# Fitting a minibinder to an Lrp/AsnC family regulator

A histidine on a β-strand marked the binding site of this target, an Lrp/AsnC family transcriptional regulator from the TACK group. Its ring offered both hydrogen bonding and a flat face for packing.

Target sequence: MPVSAYVFIRTSPGKARDVAKAVSGIEGVKSAHAVTGRFDVIAFVEVPDMAALGDLVLSKIHGVEGVSSSETSIAV

Starting minibinder, 85 residues: SNMEKEALEGIEELKKLDPELGEKLQRFFDNPPEEDEEEKILGIGLVDEMEVRLEEAGFSKERVKRFMKALAKVIFGEDLEIVDD

Backbone model:
């Protein structure tokens, strides 16, 4: 059963747009945008299962230069 | 307002494709989460999900961007803006 989730990202100062663009290119990331407010980038992701979600967030998204932290909320 | 009309148009188009997601956004439009930060975060995620569903259905990126910006403005005011292209 596929898993959809919202990923809310904080970046290094001035990196929001670069991070949004890089994150948008990752497999499983359906959309990502630079935003204002408490977070700097929001992304919508779809992956096959919870293990893939963990890998996407912890390995792929956090591998992008400029990502400092993230929070993930499972879409129901 | 023009923002409110644009936001409702986006919700109505979404309801045709994904009624459950459309109803979730309708509830946020009707009852904006003024002081609940967790609800605001969830609402932002729903707007991003709407973008994906509308683009998959063939809506132009420009039209979808207008819906997203209008919805974010109406529901969240100055607390969140989409600032990329």

None of these binders was made or assayed, so every structure and binding effect is a prediction.

In the starting model, the binder's third helix lay across the target's strands, meeting that histidine, H33, along with Y6, F8, I42 and F44. The binder's terminal loop ran beside target A34, V35 and T36. Each step applied one or more swaps to the template, meaning the best design so far, and was compared with it.

## 1. E51D, E81G and D84I

Together, E51D, E81G and D84I gave a large predicted loss. Binder E51 had hydrogen-bonded to target S31 and H33, D84 to target H33 and the A34 backbone, and the E81 backbone to target T36. The variant could not be placed reliably. A shorter acid, a more flexible loop or the missing carboxylate could each have contributed.

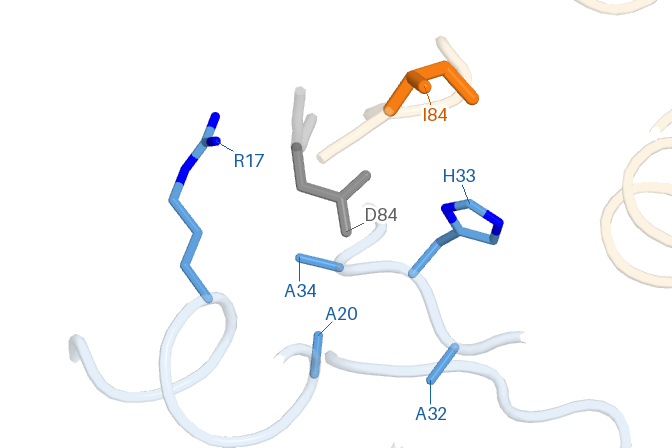
D84I, with the old side chain in gray, the new one in orange, and target residues including R17, H33 and A34 in blue. In every panel, a dashed line is a polar contact in that particular model; the text follows the consensus of the predictions, so the two can differ.

## 2. L42F, G45W and R53Y

The variant with L42F, G45W and R53Y was predicted to bind more weakly. Binder L42 had rested on target Y6, G45 had grazed Y6 and F8, and R53 had met target F44 and formed a salt bridge with E46. The added rings may have crowded the helix against the sheet, though their placement was uncertain.

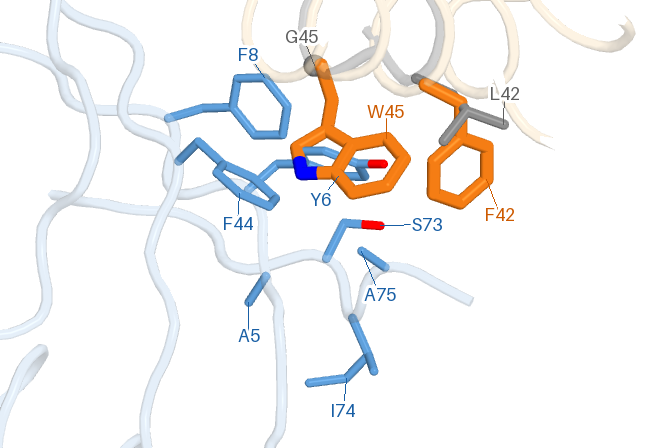
G45W and L42F, overlaid on the template's pose, near target Y6, F8 and F44.

## 3. R53K, L80Y and D84K

A large predicted loss followed R53K, L80Y and D84K. Lysine kept the charge that had paired binder R53 with target E46, but reversed that of binder D84 beside target H33. Tyrosine replaced a leucine resting on target V35. With no dependable model of the complex, the effects could not be separated.

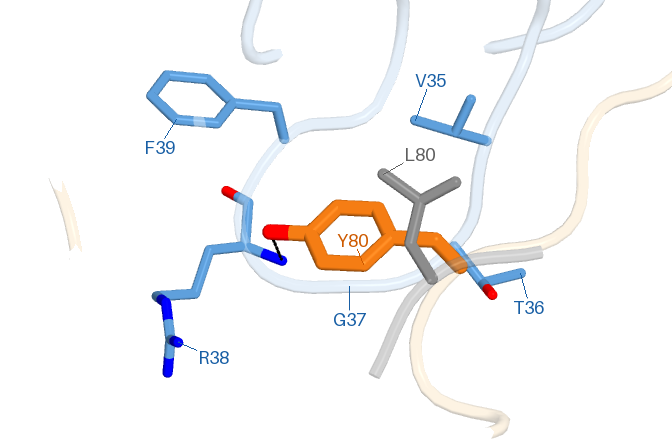
L80Y beside target V35, T36, R38 and F39.

## 4. K24W, I44L and I82Y

With K24W, I44L and I82Y, the binder was predicted to bind far more weakly. Its K24 had only brushed target V76, while its isoleucines 44 and 82 had leaned on target I42 and H33, respectively. Altered shape or bulk may have spoiled the fit, but no clear binding arrangement emerged.

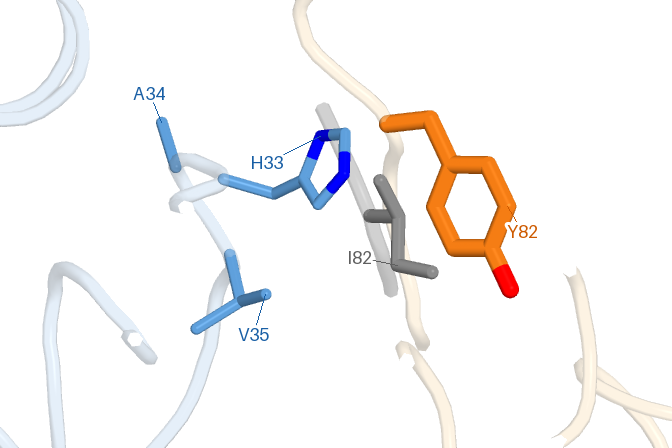
I82Y beside target H33, A34 and V35.

## 5. V83I

V83I left predicted binding essentially unchanged and was not kept. Isoleucine preserved the binder's backbone hydrogen bonds to target R17 and A34 and its packing against A34 and V35, and also reached T36. Both side chains are β-branched and suit an extended backbone, which may explain their equivalence.

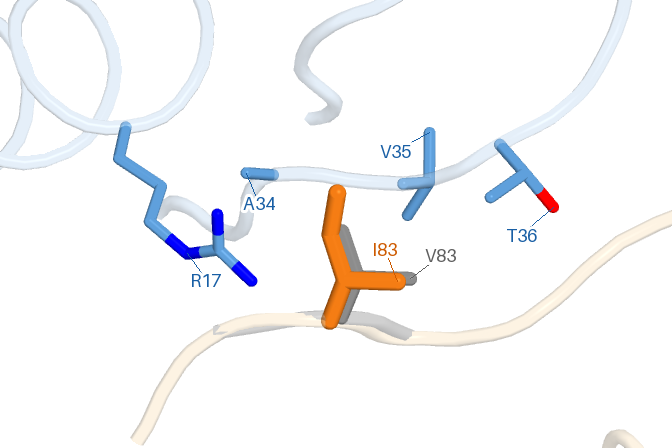
V83I among target R17, A34, V35 and T36.

## 6. D84M

D84M alone produced a predicted loss. In the binder's loop, aspartate had hydrogen-bonded to target H33 and the backbone of A34. Methionine is a poor hydrogen-bond partner and probably could not replace those links, although its own contacts remained unresolved.

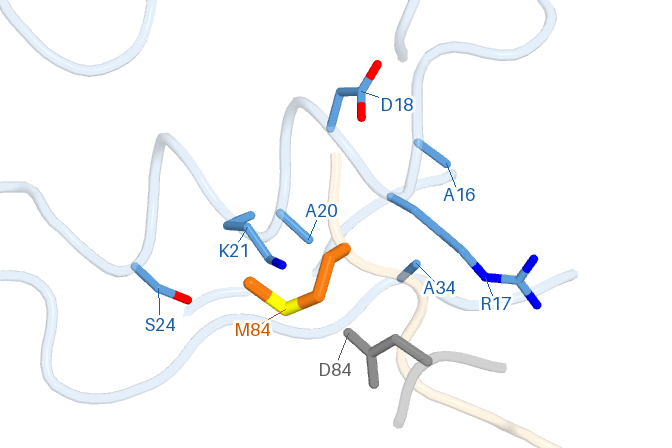
D84M, overlaid on the template's pose, near target R17, A20, K21 and A34.

## 7. K24V, I41W and E49M

Combining K24V, I41W and E49M brought a large predicted loss. Binder K24 had been peripheral, but I41 had nestled against target F8 and F39, and binder E49 had hydrogen-bonded to target Y6. The variant had no trustworthy placement, leaving both an oversized ring and a missing hydrogen bond as possible causes.

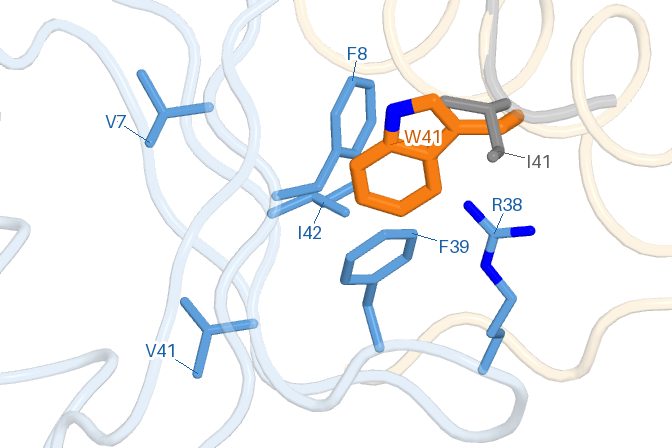
I41W, overlaid on the template's pose, near target F8, R38, F39 and I42.

## 8. E81S

The E81S variant was predicted to bind much more weakly, and its position on the target was uncertain. Binder E81 had held target T36 through backbone atoms, which serine also has. The contacts therefore did not explain this result.

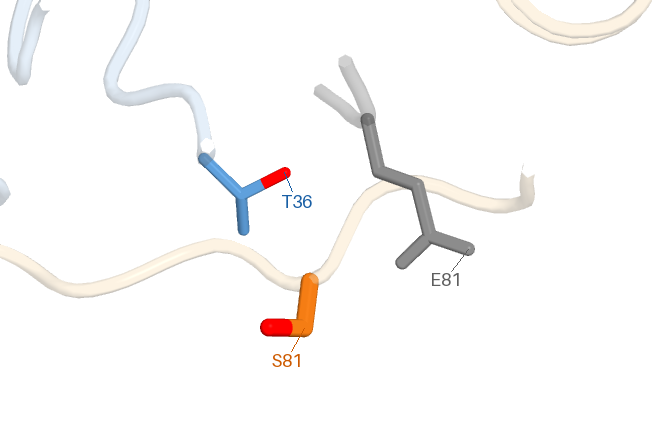
E81S, overlaid on the template's pose, beside target T36.

## 9. L46I, E49I and E81N

L46I, E49I and E81N led to a large predicted loss. Binder L46 and E49 had both touched target Y6, while E81 had tied the binder's loop to target T36. The swaps thus altered separate parts of the interface at once, and without a reliable complex none could be singled out.

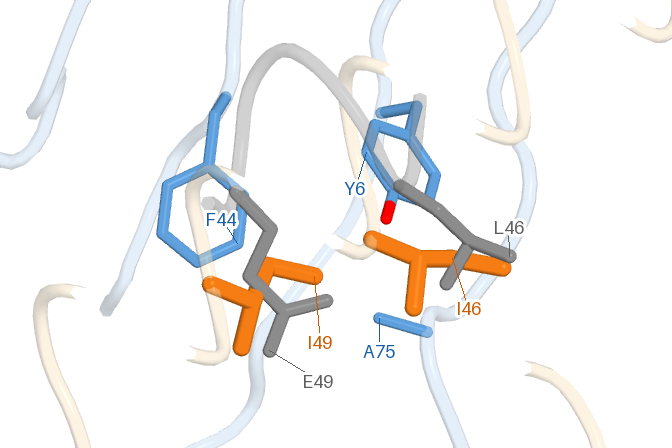
E49I and L46I near target Y6, F44 and A75.

## 10. E49I

E49I by itself also gave a large predicted loss. The binder's glutamate had lain against target Y6 and F44 while hydrogen-bonding to Y6. Isoleucine's contacts could not be established, but it has no polar group to offer a tyrosine hydroxyl. This swap may have been enough to account for step 9.

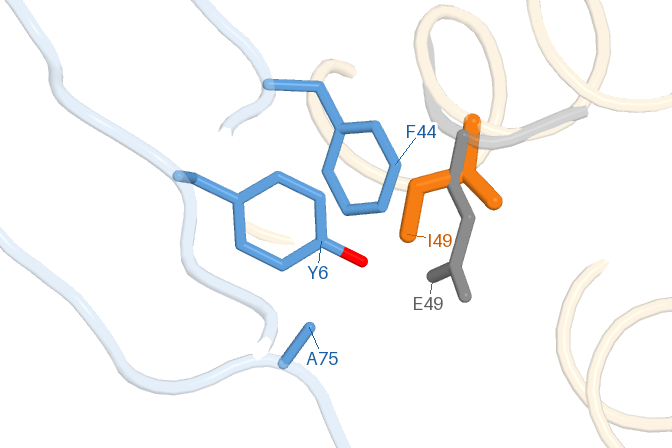
E49I near target Y6, F44 and A75.

## 11. E20K

The E20K variant was predicted to bind more tightly and became the template. In the binder's second helix, E20 had made no lasting target contact, whereas lysine hydrogen-bonded to the backbone of target V76. Its long side chain ends in a donor suited to a backbone oxygen, which plausibly extended the interface.

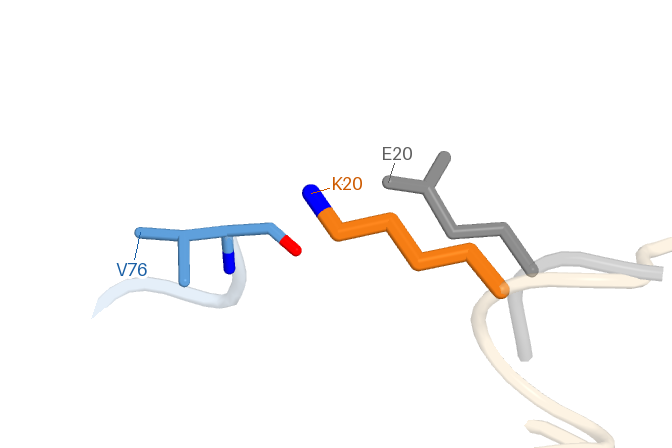
E20K beside target V76.

## 12. E49W

On the new template, E49W caused a large predicted loss. No well-defined complex showed what replaced the glutamate's contacts with target Y6 and F44. Isoleucine, tryptophan and, in combination, methionine had all fared poorly here, suggesting that this aromatic patch favored a slender side chain able to accept a strong hydrogen bond.

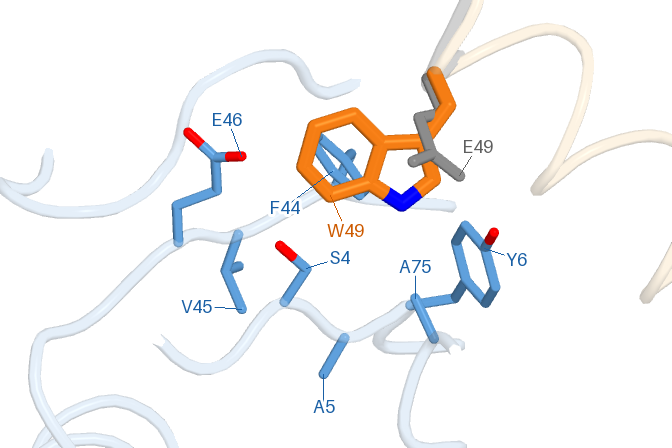
E49W, overlaid on the template's pose, near target Y6, F44 and E46.

## 13. L42E, E51R and R53H

The binder carrying L42E, E51R and R53H was predicted to bind far more weakly. These swaps put a charge where leucine had met target Y6, reversed the charge facing target S31 and H33, and removed the arginine paired with target E46. Any could have mattered, and the new geometry was undetermined.

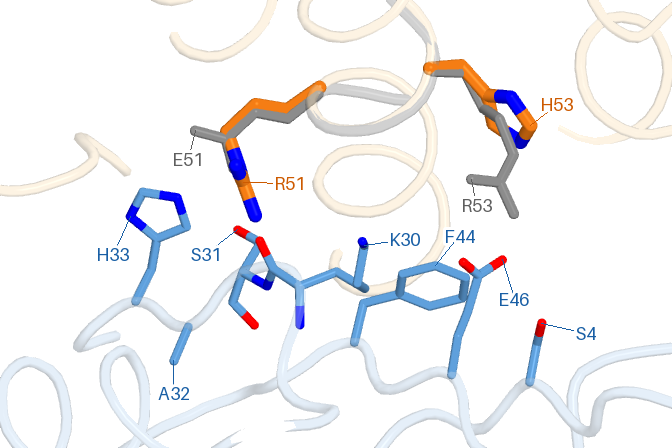
E51R and R53H, overlaid on the template's pose, near target S31, H33, F44 and E46.

## 14. G45S

G45S resulted in a large predicted loss. Binder G45 had made only glancing contact with target Y6 and I42. The variant could not be positioned reliably, but glycine may have let the helix approach the sheet closely. That reading also fitted the loss in step 2, which included tryptophan here.

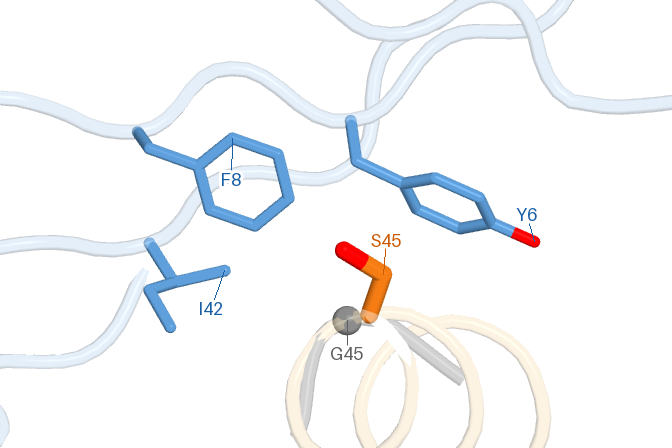
G45S, overlaid on the template's pose, near target Y6, F8 and I42.

## 15. I82N

With I82N, the design was predicted to bind much more weakly. Binder I82 had rested against target H33, and asparagine's contacts were unclear. Given that tyrosine here had accompanied the loss in step 4, a compact nonpolar side chain seemed best suited to seating the loop.

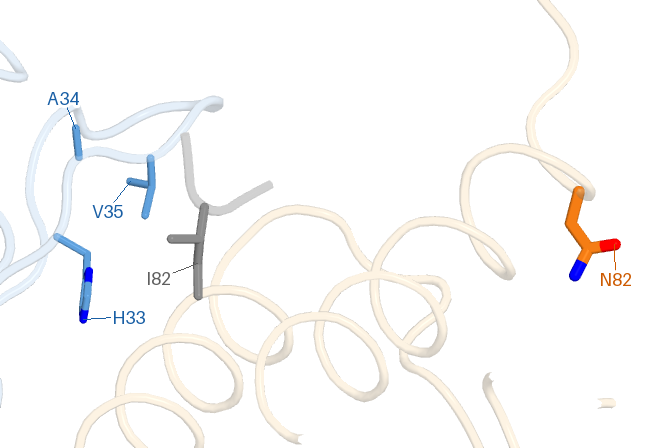
I82N, overlaid on the template's pose, beside target H33, A34 and V35.

## 16. L46I, E78D and D85N

L46I, E78D and D85N gave a predicted gain, and all joined E20K in the template. Binder residue 46 eased away from target Y6, residue 78 still had no steady partner, and N85 now grazed target H33. Elsewhere, binder I41 gained packing against target R38. A subtle resettling may have helped, but no single swap could be credited.

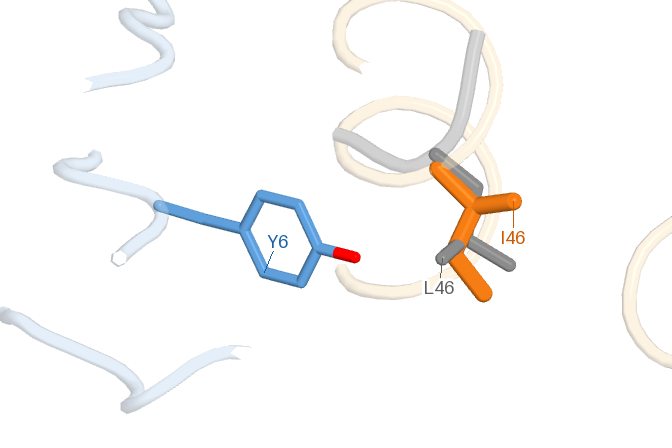
L46I beside target Y6.

## 17. D48I

The D48I variant was predicted to bind more tightly and was carried forward. In the binder's third helix, aspartate had hydrogen-bonded to target S31 and the F44 backbone; isoleucine instead fitted against target S31, H33 and I42. Stripping water from a carboxylate is costly, so nonpolar packing may have been the better trade.

The loop's contacts changed too. Binder N85 gained a hydrogen bond to the target A32 backbone, while V83 lost its bond to target R17 and D84 let go of target H33.

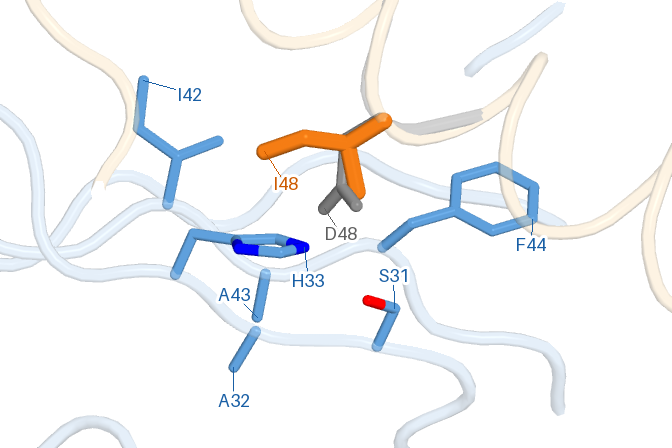
D48I among target S31, H33, I42 and F44.

## 18. R53W

A large predicted loss came with R53W. The binder's arginine had lain against target F44 and formed a salt bridge with E46, whereas tryptophan kept no stable target contact. Arginine's reach and charge together probably mattered, consistent with the losses when tyrosine, lysine or histidine appeared here alongside other swaps.

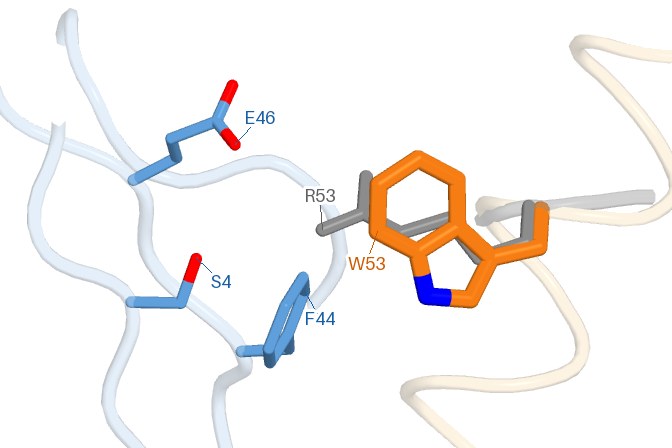
R53W near target S4, F44 and E46.

## 19. V52M

The V52M variant was predicted to bind far more weakly. Like valine, methionine touched target K30 and F44. However, binder R53 lost its contacts with target F44 and E46, and binder E56 lost its salt bridge to target K30. The longer side chain apparently kept its place at its neighbors' expense.

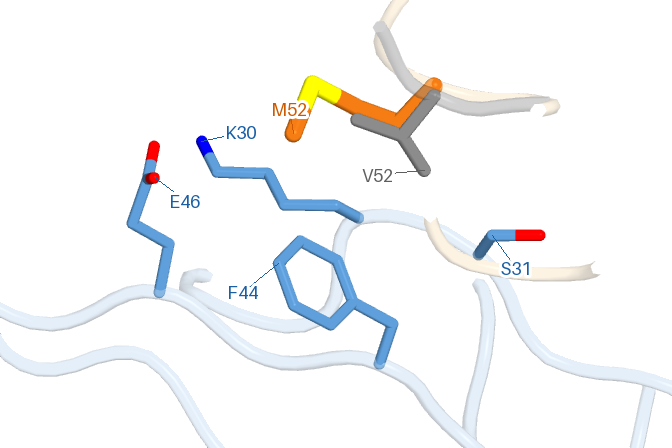
V52M among target K30, S31, F44 and E46.

## The resulting design

The best design came from step 17 and carried E20K, L46I, D48I, E78D and D85N. It was predicted to bind far more tightly than the start, with a confidently modelled interface.

Final sequence: SNMEKEALEGIEELKKLDPKLGEKLQRFFDNPPEEDEEEKILGIGIVIEMEVRLEEAGFSKERVKRFMKALAKVIFGDDLEIVDN

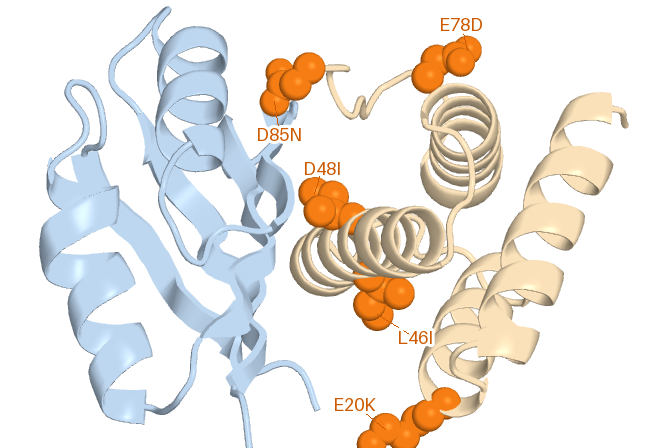
The final complex, with the target in pale blue, the binder in pale orange and side chains that differ from the start as orange spheres.

## What this target wants from a binder

The predictions favored a closely fitted third helix. Its nonpolar anchors were I41 against target F8, R38 and F39, I48 against target S31, H33 and I42, and a compact V52 against target K30 and F44, with glycine at binder position 45. Its charged residues had specific partners: E49 with target Y6, E51 with target S31 and H33, R53 with target E46, and E56 with target K30. Binder positions 41, 51 and 56 were never varied alone, so their preferences were less certain.

Elsewhere on the binder, the models favored lysine at 20, glutamate at 81, isoleucine at 82 and either valine or isoleucine at 83, with the loop's backbone paired to target A34 and T36. They argued against added bulk at binder positions 45 and 52, hydrophobic replacements at 49, 53 and 84, serine at 81 and asparagine at 82.